The antibody Fv in this study covers a mostly helical surface of a DUF2218 domain-containing protein from Rothia. Arginine, lysine and histidine side chains dominate this surface, with several acidic residues on the side facing the light chain. All structures and binding effects described here come from computation, and none has been measured.

Target sequence: MTETPQENTAVPAENQPAENYPAAESLPVRQRAVVATDRPARYIKQLGSHMGRKLGTAELPDGIRLTFNRDGIFRGYGDLRETDGALVMEVRAESDEQAAHLADVLDRHLVRFGERDELTVNFEAVPAS

Starting design: VH: QVQLVQSGAEVKKPGASVKVSCKAFGYTFTDYYIHWVRQAPGQGLEWVGWIEADDGDTNYAQKFQGRVTMTRDTSISTAYMELSRLRSDDTAVYYCARALQEQEAFDIWGQGTMVTVSS VL: DIQMTQSPSSVSASVGDRVTIACRASESRVKSVNWYQQRPGKAPQLLIYATVFLQSGVPSRFSGSGSGTDFTLTINSLQPEDFATYYCQQVYSLPFTFGGGTKLEIK

Here is the predicted structure of the unmutated complex.
Amino acid sequence: MTETPQENTAVPAENQPAENYPAAESLPVRQRAVVATDRPARYIKQLGSHMGRKLGTAELPDGIRLTFNRDGIFRGYGDLRETDGALVMEVRAESDEQAAHLADVLDRHLVRFGERDELTVNFEAVPAS
Amino acid sequence: QVQLVQSGAEVKKPGASVKVSCKAFGYTFTDYYIHWVRQAPGQGLEWVGWIEADDGDTNYAQKFQGRVTMTRDTSISTAYMELSRLRSDDTAVYYCARALQEQEAFDIWGQGTMVTVSS
Amino acid sequence: DIQMTQSPSSVSASVGDRVTIACRASESRVKSVNWYQQRPGKAPQLLIYATVFLQSGVPSRFSGSGSGTDFTLTINSLQPEDFATYYCQQVYSLPFTFGGGTKLEIK
Repeated sequence: MTETPQENTAVPAENQPAENYPAAESLPVRQRAVVATDRPARYIKQLGSHMGRKLGTAELPDGIRLTFNRDGIFRGYGDLRETDGALVMEVRAESDEQAAHLADVLDRHLVRFGERDELTVNFEAVPAS
Repeated sequence: QVQLVQSGAEVKKPGASVKVSCKAFGYTFTDYYIHWVRQAPGQGLEWVGWIEADDGDTNYAQKFQGRVTMTRDTSISTAYMELSRLRSDDTAVYYCARALQEQEAFDIWGQGTMVTVSS
Repeated sequence: DIQMTQSPSSVSASVGDRVTIACRASESRVKSVNWYQQRPGKAPQLLIYATVFLQSGVPSRFSGSGSGTDFTLTINSLQPEDFATYYCQQVYSLPFTFGGGTKLEIK
């Protein structure tokens, strides 16, 4: 965030000079969940609209990428993709702990949104490719 | 400095309403959710609901549905919680707290507002 | 509603002791918890989020862990300022719920 609601003496170091987020393929830790649903596009749109109010978003083929960059601190990516009969969620981060945290954030939100569909989310580590 | 500053203590009679304010300082108010949590004397913490500061979207715990209203005024970075038809078991300290998403930890809390309901 | 059960409800310990506080979720969908410290007469403060991550400014003597629905807050080398009540919290299902609290008294 670059703006405060009122002028005050506490100025966060928000807007840094040109900032490069790491390329997704350079991040060593990946976790992936394949969530069975007959409505993957609906949930992608719901998660993207909800999370995108606070996070960076970018379009992917058949989905979106969320950039977890709160307060100028990059934590990783969350990719949401549609496949036949499933929503595929994949997080990428610098460490196992960061990846687990991002996975947990996506898990919590999707499960609540899909409560009536009784969605099940199980993230698993993805070997380096 | 990031902080939430709440309005002062209130003493109310049963059947009345109370409106507590929560003013944000040192951060962009519209980027966060404001949660409300209460604590009866000597008791634990009970979640009341949230409001998203940006669009005003709310969600209330079922036990408060119909009696609680959460609002905000983005021009003064302030959230409000109004609780109506007060009864003695609504006596509690009411806290506001912020979270980036509604399903994340509450990282900054207001100082609390004591609401006493007595006949 | 998801119940968060803390134990013990209270504990007395000496400065320098190691203290462990447990929290159990009633449902397996709770895969992480947040921990808050509340000193007497003060608002709660976030200590640990997502089970293991220390909030900025929290001393390293605090740590968290979890396995299944069982979560633990550990304080190594207890200090006088750690006299407080500790709460766990789930934010998986509405209503969001806190544990009943564990009151830590310094001997």

Binder residues carry the prefix VH or VL, and residues without a prefix belong to the target. Numbering is sequential along each chain and follows no antibody scheme. Each mutant is made from, and compared with, the best design so far, called the parent.

In the starting model, CDR-H3 reaches from K54 and R70 to the helix bearing R108, H109 and R112. CDR-H2 meets R53 and K54, while the light chain covers E97, H101, D104 and D107 and also touches R108 and R112.

The mutant VH D107L/VL Y92E is predicted to bind far worse than the starting design. In the parent, VH D107 of CDR-H3 forms a salt bridge with R70, and VL Y92 of CDR-L3 lies against R108 and hydrogen-bonds to D104. The mutant cannot be placed reliably on the target. Removing the ring and bringing a carboxylate near D104 may be costly, but the two replacements cannot be judged separately here.

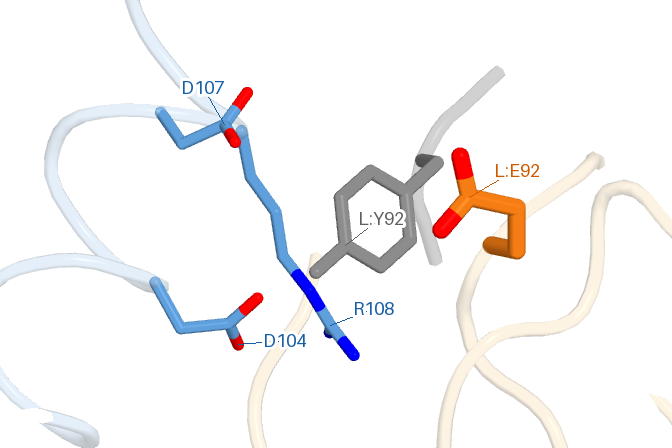
VL Y92E is shown with target D104, D107 and R108, with the old side chain in gray, the new one in orange and target residues in blue. Throughout, dashed lines are the polar contacts of just the one model drawn; the text follows the consensus of the predictions, so the two can differ.

VH Q103R comes out behind in the prediction. The parent's glutamine, in CDR-H3, rests against R108, H109 and R112 and hydrogen-bonds to both arginines. With the replacement, the pose shifts and the position keeps R108 and H109 but loses R112, which pairs with VH D57. VL K31 also stops packing against target D107. A long, positive side chain probably fits poorly on this already basic helix.

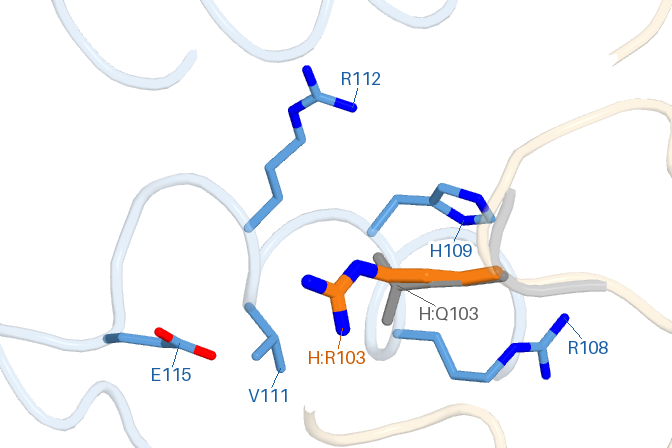
VH Q103R is shown with target R108, H109, V111, R112 and E115.

For VL R29A/VL L94N, predicted binding is far worse. VL R29 in CDR-L1 only grazes E115 in the parent, whereas VL L94 in CDR-L3 packs against R112. No dependable pose emerges for the mutant. Asparagine may be a poor substitute for leucine along the arginine's hydrocarbon stem, although the loss of VL R29 could also contribute.

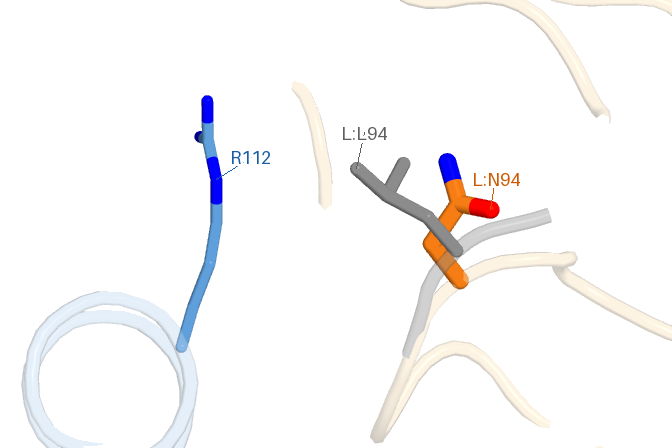
VL L94N appears beside target R112.

VH D107Q comes out about level with the parent in the prediction and is not kept. The salt bridge to R70 dwindles to a marginal contact, and VH Q101 loses its packing against H109. This charge pair therefore seems dispensable. That casts some suspicion on VL Y92E in the earlier double mutant, though leucine at VH 107 need not behave like glutamine.

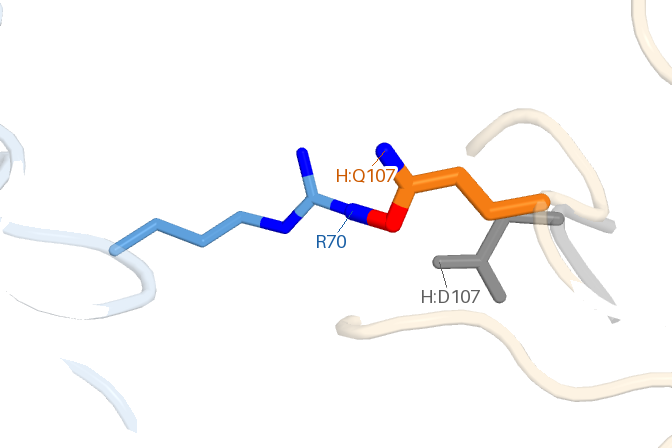
VH D107Q is drawn with target R70.

The mutant VH L100Y/VH Q103Y is predicted to bind worse. Both CDR-H3 tyrosines retain the packing partners of the residues they replace. VH Y100 adds a hydrogen bond to the K54 backbone, while VH Y103 loses the one that glutamine makes to the R108 backbone. The pose shifts, giving the light chain new contacts with E97, Q98 and R108, but removing the packing of VH Q101 on H109, VH E102 on R112 and VL K31 on target D107. The added bulk may displace neighbouring contacts, though neither ring can be singled out.

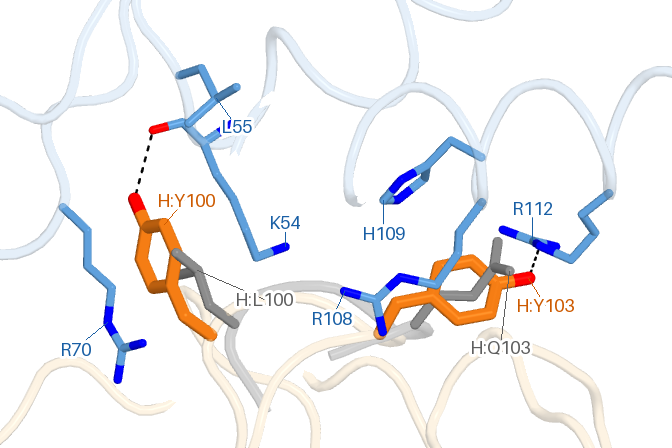
VH L100Y/VH Q103Y is shown with target K54, L55, R70, R108, H109 and R112.

VH E52D comes out ahead in the prediction and becomes the parent. This CDR-H2 position keeps its salt bridges to R53 and K54 with a side chain one methylene shorter. VH Y33 now packs against K54, and VH Q101 against M51. In exchange, the VH D31 backbone loses its hydrogen bond to K54, and VH D107 approaches the like-charged D71. The shorter acid plausibly lets nearby residues settle closer while preserving the charge pairing.

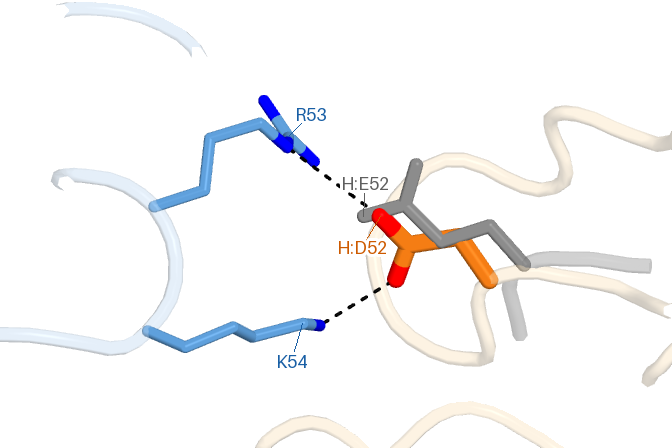
VH E52D is shown with target R53 and K54.

VH Q103R, now made alongside VH D52, falls far behind its parent in the prediction. As before, the arginine retains contact with R108 and H109 but gives up glutamine's packing and hydrogen bond with R112, which again pairs with VH D57. The recurrence suggests that arginine suits this position poorly in either background and that the new salt bridge does not compensate.

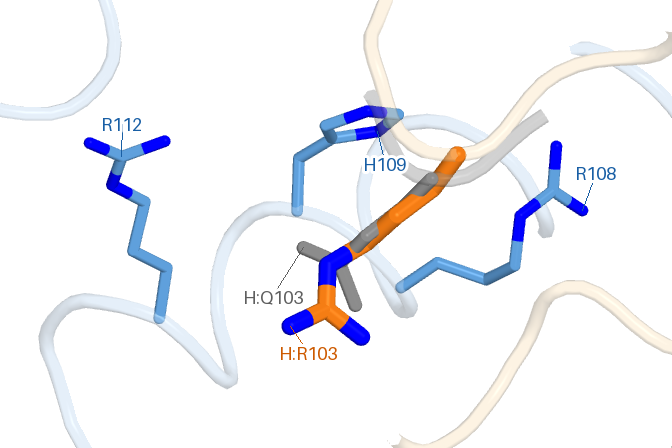
VH Q103R appears with target R108, H109 and R112.

VH D52L/VL R29M is predicted to bind far worse. In the parent, VH D52 forms salt bridges with R53 and K54, and VL R29 has by now formed one with E115. Both replacements substitute a nonpolar side chain for a charged one, and the mutant has no trustworthy pose. Lost charge pairing is a likely cause, but the share of each site is unknown.

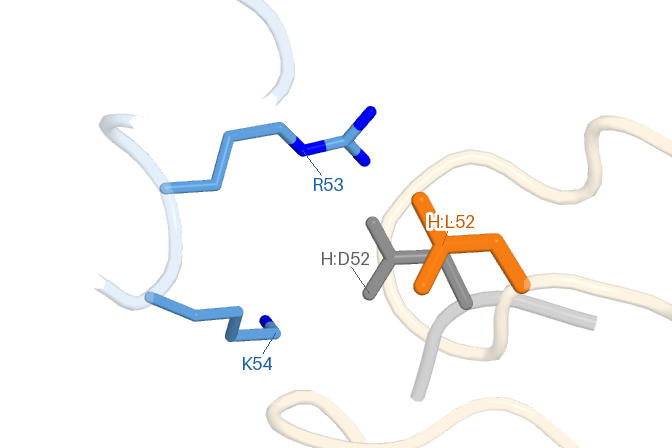
VH D52L is drawn with target R53 and K54.

With VL K31I, the design comes out far behind in the prediction. The CDR-L1 lysine packs against target D107, forms a salt bridge with it and donates a hydrogen bond to the V121 backbone. Isoleucine has neither the reach nor the charged tip for these interactions and only brushes target D107. Across the interface, VH D107 also draws away from R70 and D71. Because this replacement is made alone, it suggests that the lysine anchors the light chain in this pose.

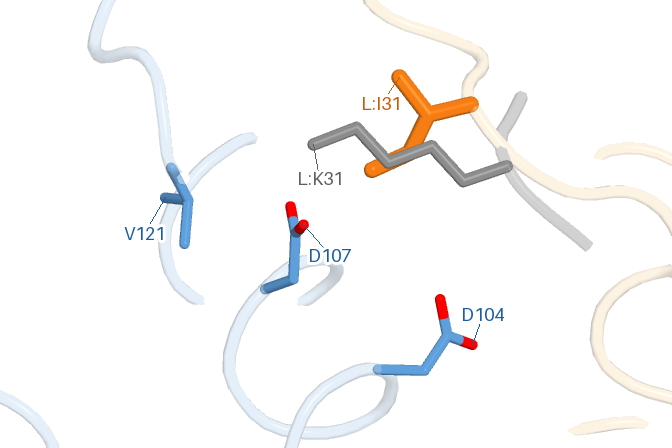
VL K31I is shown with target D104, D107 and V121.

VH Q103P is predicted to bind better and is carried forward with VH E52D. Proline gives up all of glutamine's contacts with R108, H109 and R112, and lies only loosely against R75 and H101 in a shifted pose. The gains appear elsewhere, as VH E102 packs against F68 and R75 and VH W50 against R112. Meanwhile, VH L100 and VH Q101 lose their packing on K54, and VH Y32 loses a hydrogen bond to D71. Proline restricts the backbone and is smaller than arginine or tyrosine, so its benefit probably comes from a CDR-H3 shape that places its neighbours more favorably.

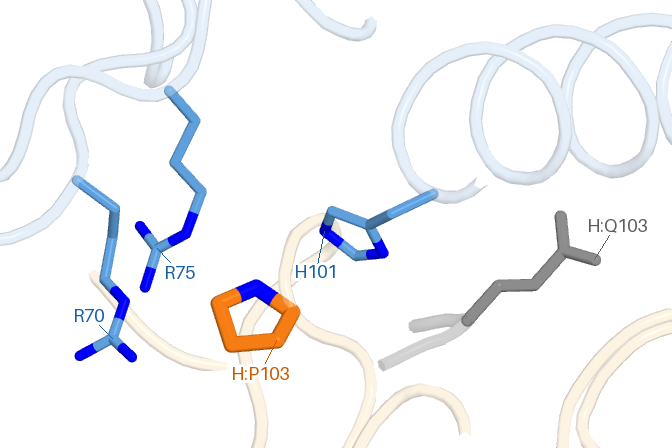
VH Q103P is shown with target R70, R75 and H101, with the old binder laid onto the new pose.

VH L100P leaves predicted binding essentially unchanged, and the parent keeps its leucine. Proline packs against R70 as leucine does, and the hydrogen bond from VH Y32 to D71 returns. Either nonpolar side chain seems sufficient for this contact.

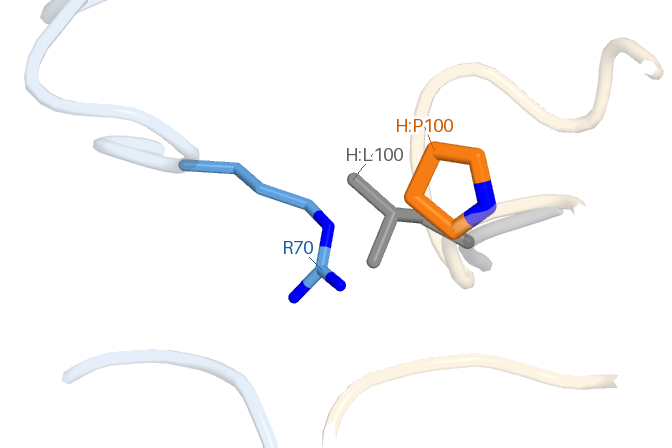
VH L100P appears beside target R70, with the old binder laid onto the new pose.

The prediction puts VL F53T/VL F96W far behind the parent. VL F53 in CDR-L2 lies across E97, Q98 and H101, and VL F96 in CDR-L3 rests against R112. The mutant yields no reliable model of the complex. Threonine offers much less packing surface than phenylalanine, and tryptophan may crowd its site, so either or both could account for the result.

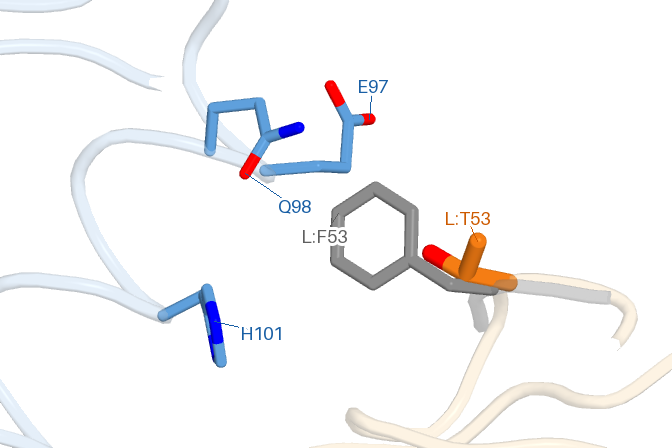
VL F53T is shown with target E97, Q98 and H101, with the mutant laid onto the parent's pose.

VH D55E is predicted to bind about as well as the parent and is not adopted. The longer CDR-H2 acid keeps the salt bridge to R53 and adds packing against it, while VH W50 loses its packing on R112. Side-chain length appears to matter less here than at VH 52.

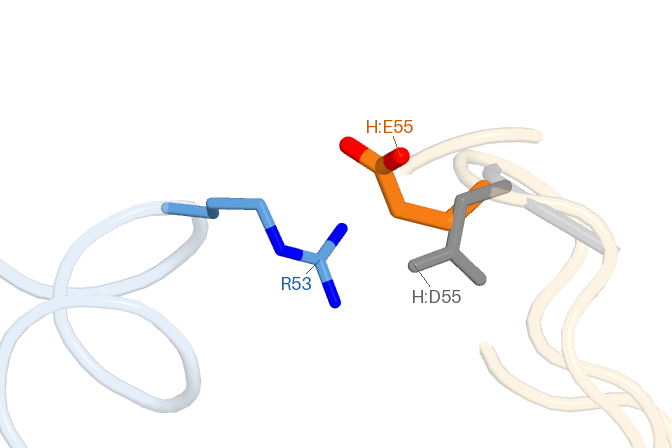
VH D55E is drawn with target R53.

VH E102Q/VL F53T comes out far behind in the prediction. In the parent, VH E102 of CDR-H3 sits among F68, R75, H101 and V105, with a salt bridge to R75 and a hydrogen bond to H101. Glutamine has a similar shape but no charge, and threonine again removes the ring that covers E97, Q98 and H101. The mutant's pose is too uncertain to read. VL F53T is shared with another large predicted loss, which makes it suspect, but neither replacement is tested alone.

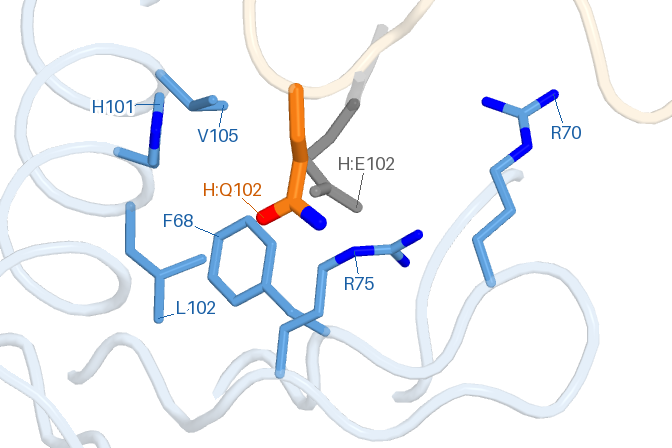
VH E102Q is shown with target F68, R70, R75, H101, L102 and V105.

VH Q101I/VL F96M is predicted to bind better, and both replacements are kept. The CDR-H3 glutamine hydrogen-bonds to H50 and packs against H109. Isoleucine gives up the hydrogen bond but packs against M51, K54, L55 and H109. In CDR-L3, methionine makes only slight contact with R112 where phenylalanine packs against it, and VL L94 now rests on that arginine. VH E102 also gains packing on L102, and VH P103 on R75. Better filling of the nonpolar patch around M51 and L55 is a plausible explanation, although the improvement can be assigned only to the pair.

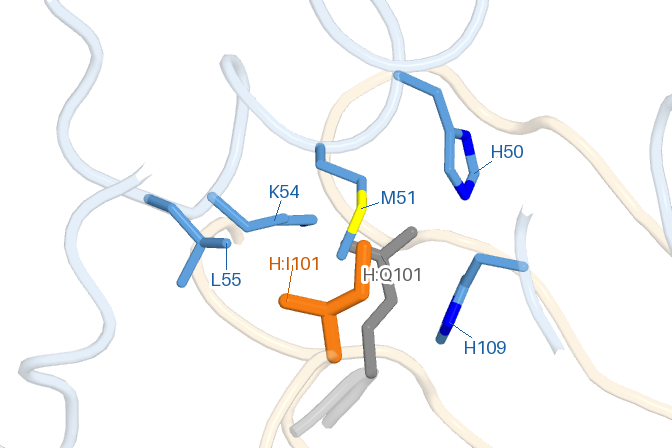
VH Q101I is shown with target H50, M51, K54, L55 and H109.

The best design overall is VH E52D/VH Q101I/VH Q103P/VL F96M, which is predicted to bind far better than the starting design.

Final design: VH: QVQLVQSGAEVKKPGASVKVSCKAFGYTFTDYYIHWVRQAPGQGLEWVGWIDADDGDTNYAQKFQGRVTMTRDTSISTAYMELSRLRSDDTAVYYCARALIEPEAFDIWGQGTMVTVSS VL: DIQMTQSPSSVSASVGDRVTIACRASESRVKSVNWYQQRPGKAPQLLIYATVFLQSGVPSRFSGSGSGTDFTLTINSLQPEDFATYYCQQVYSLPMTFGGGTKLEIK

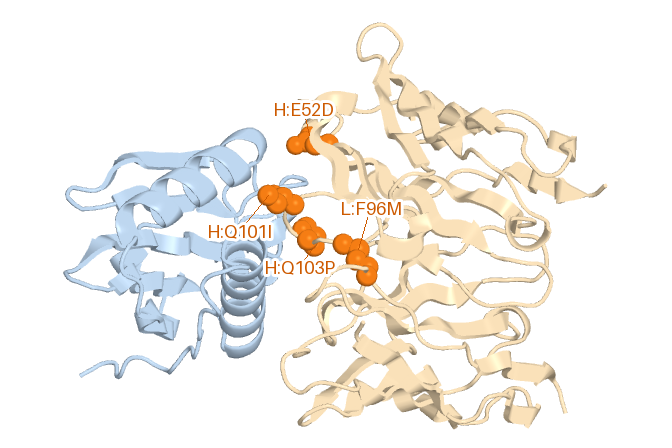
The whole final complex is shown with the target in pale blue, the binder in pale orange and the side chains that differ from the start as orange spheres.

Against this target, the predictions favor acidic side chains facing the basic surface, combined with close nonpolar packing. In CDR-H2, VH D52 pairs with K54, and VH D54 and VH D55 pair with R53. Aspartate is preferred to glutamate at VH 52, whereas either serves at VH 55. In CDR-H3, the favored arrangement has isoleucine at VH 101 against M51 and L55, glutamate at VH 102 against R75, and proline at VH 103, apparently to shape the loop. VH E104 completes it by pairing with R108 and R112. There is some latitude nearby, since VH 100 accepts proline and, in the starting pose, VH 107 accepts glutamine.

On the light chain, the predictions favor keeping the aromatic VL F53 over E97, Q98 and H101, the aromatic VL Y92 against target D107 and R108, and the nonpolar VL L94 against R112, with methionine at VL 96. The evidence for these positions, as for VH 101 and VH 102, comes from paired replacements. Lysine is strongly preferred to isoleucine at VL 31 in the earlier pose, although it is not among the final contacts. The predictions argue against arginine at VH 103, tyrosines at VH 100 and VH 103 together, and combinations that strip the charge from VH 52 or VH 102 or remove the light chain's packing side chains at VL 53, VL 92 or VL 94.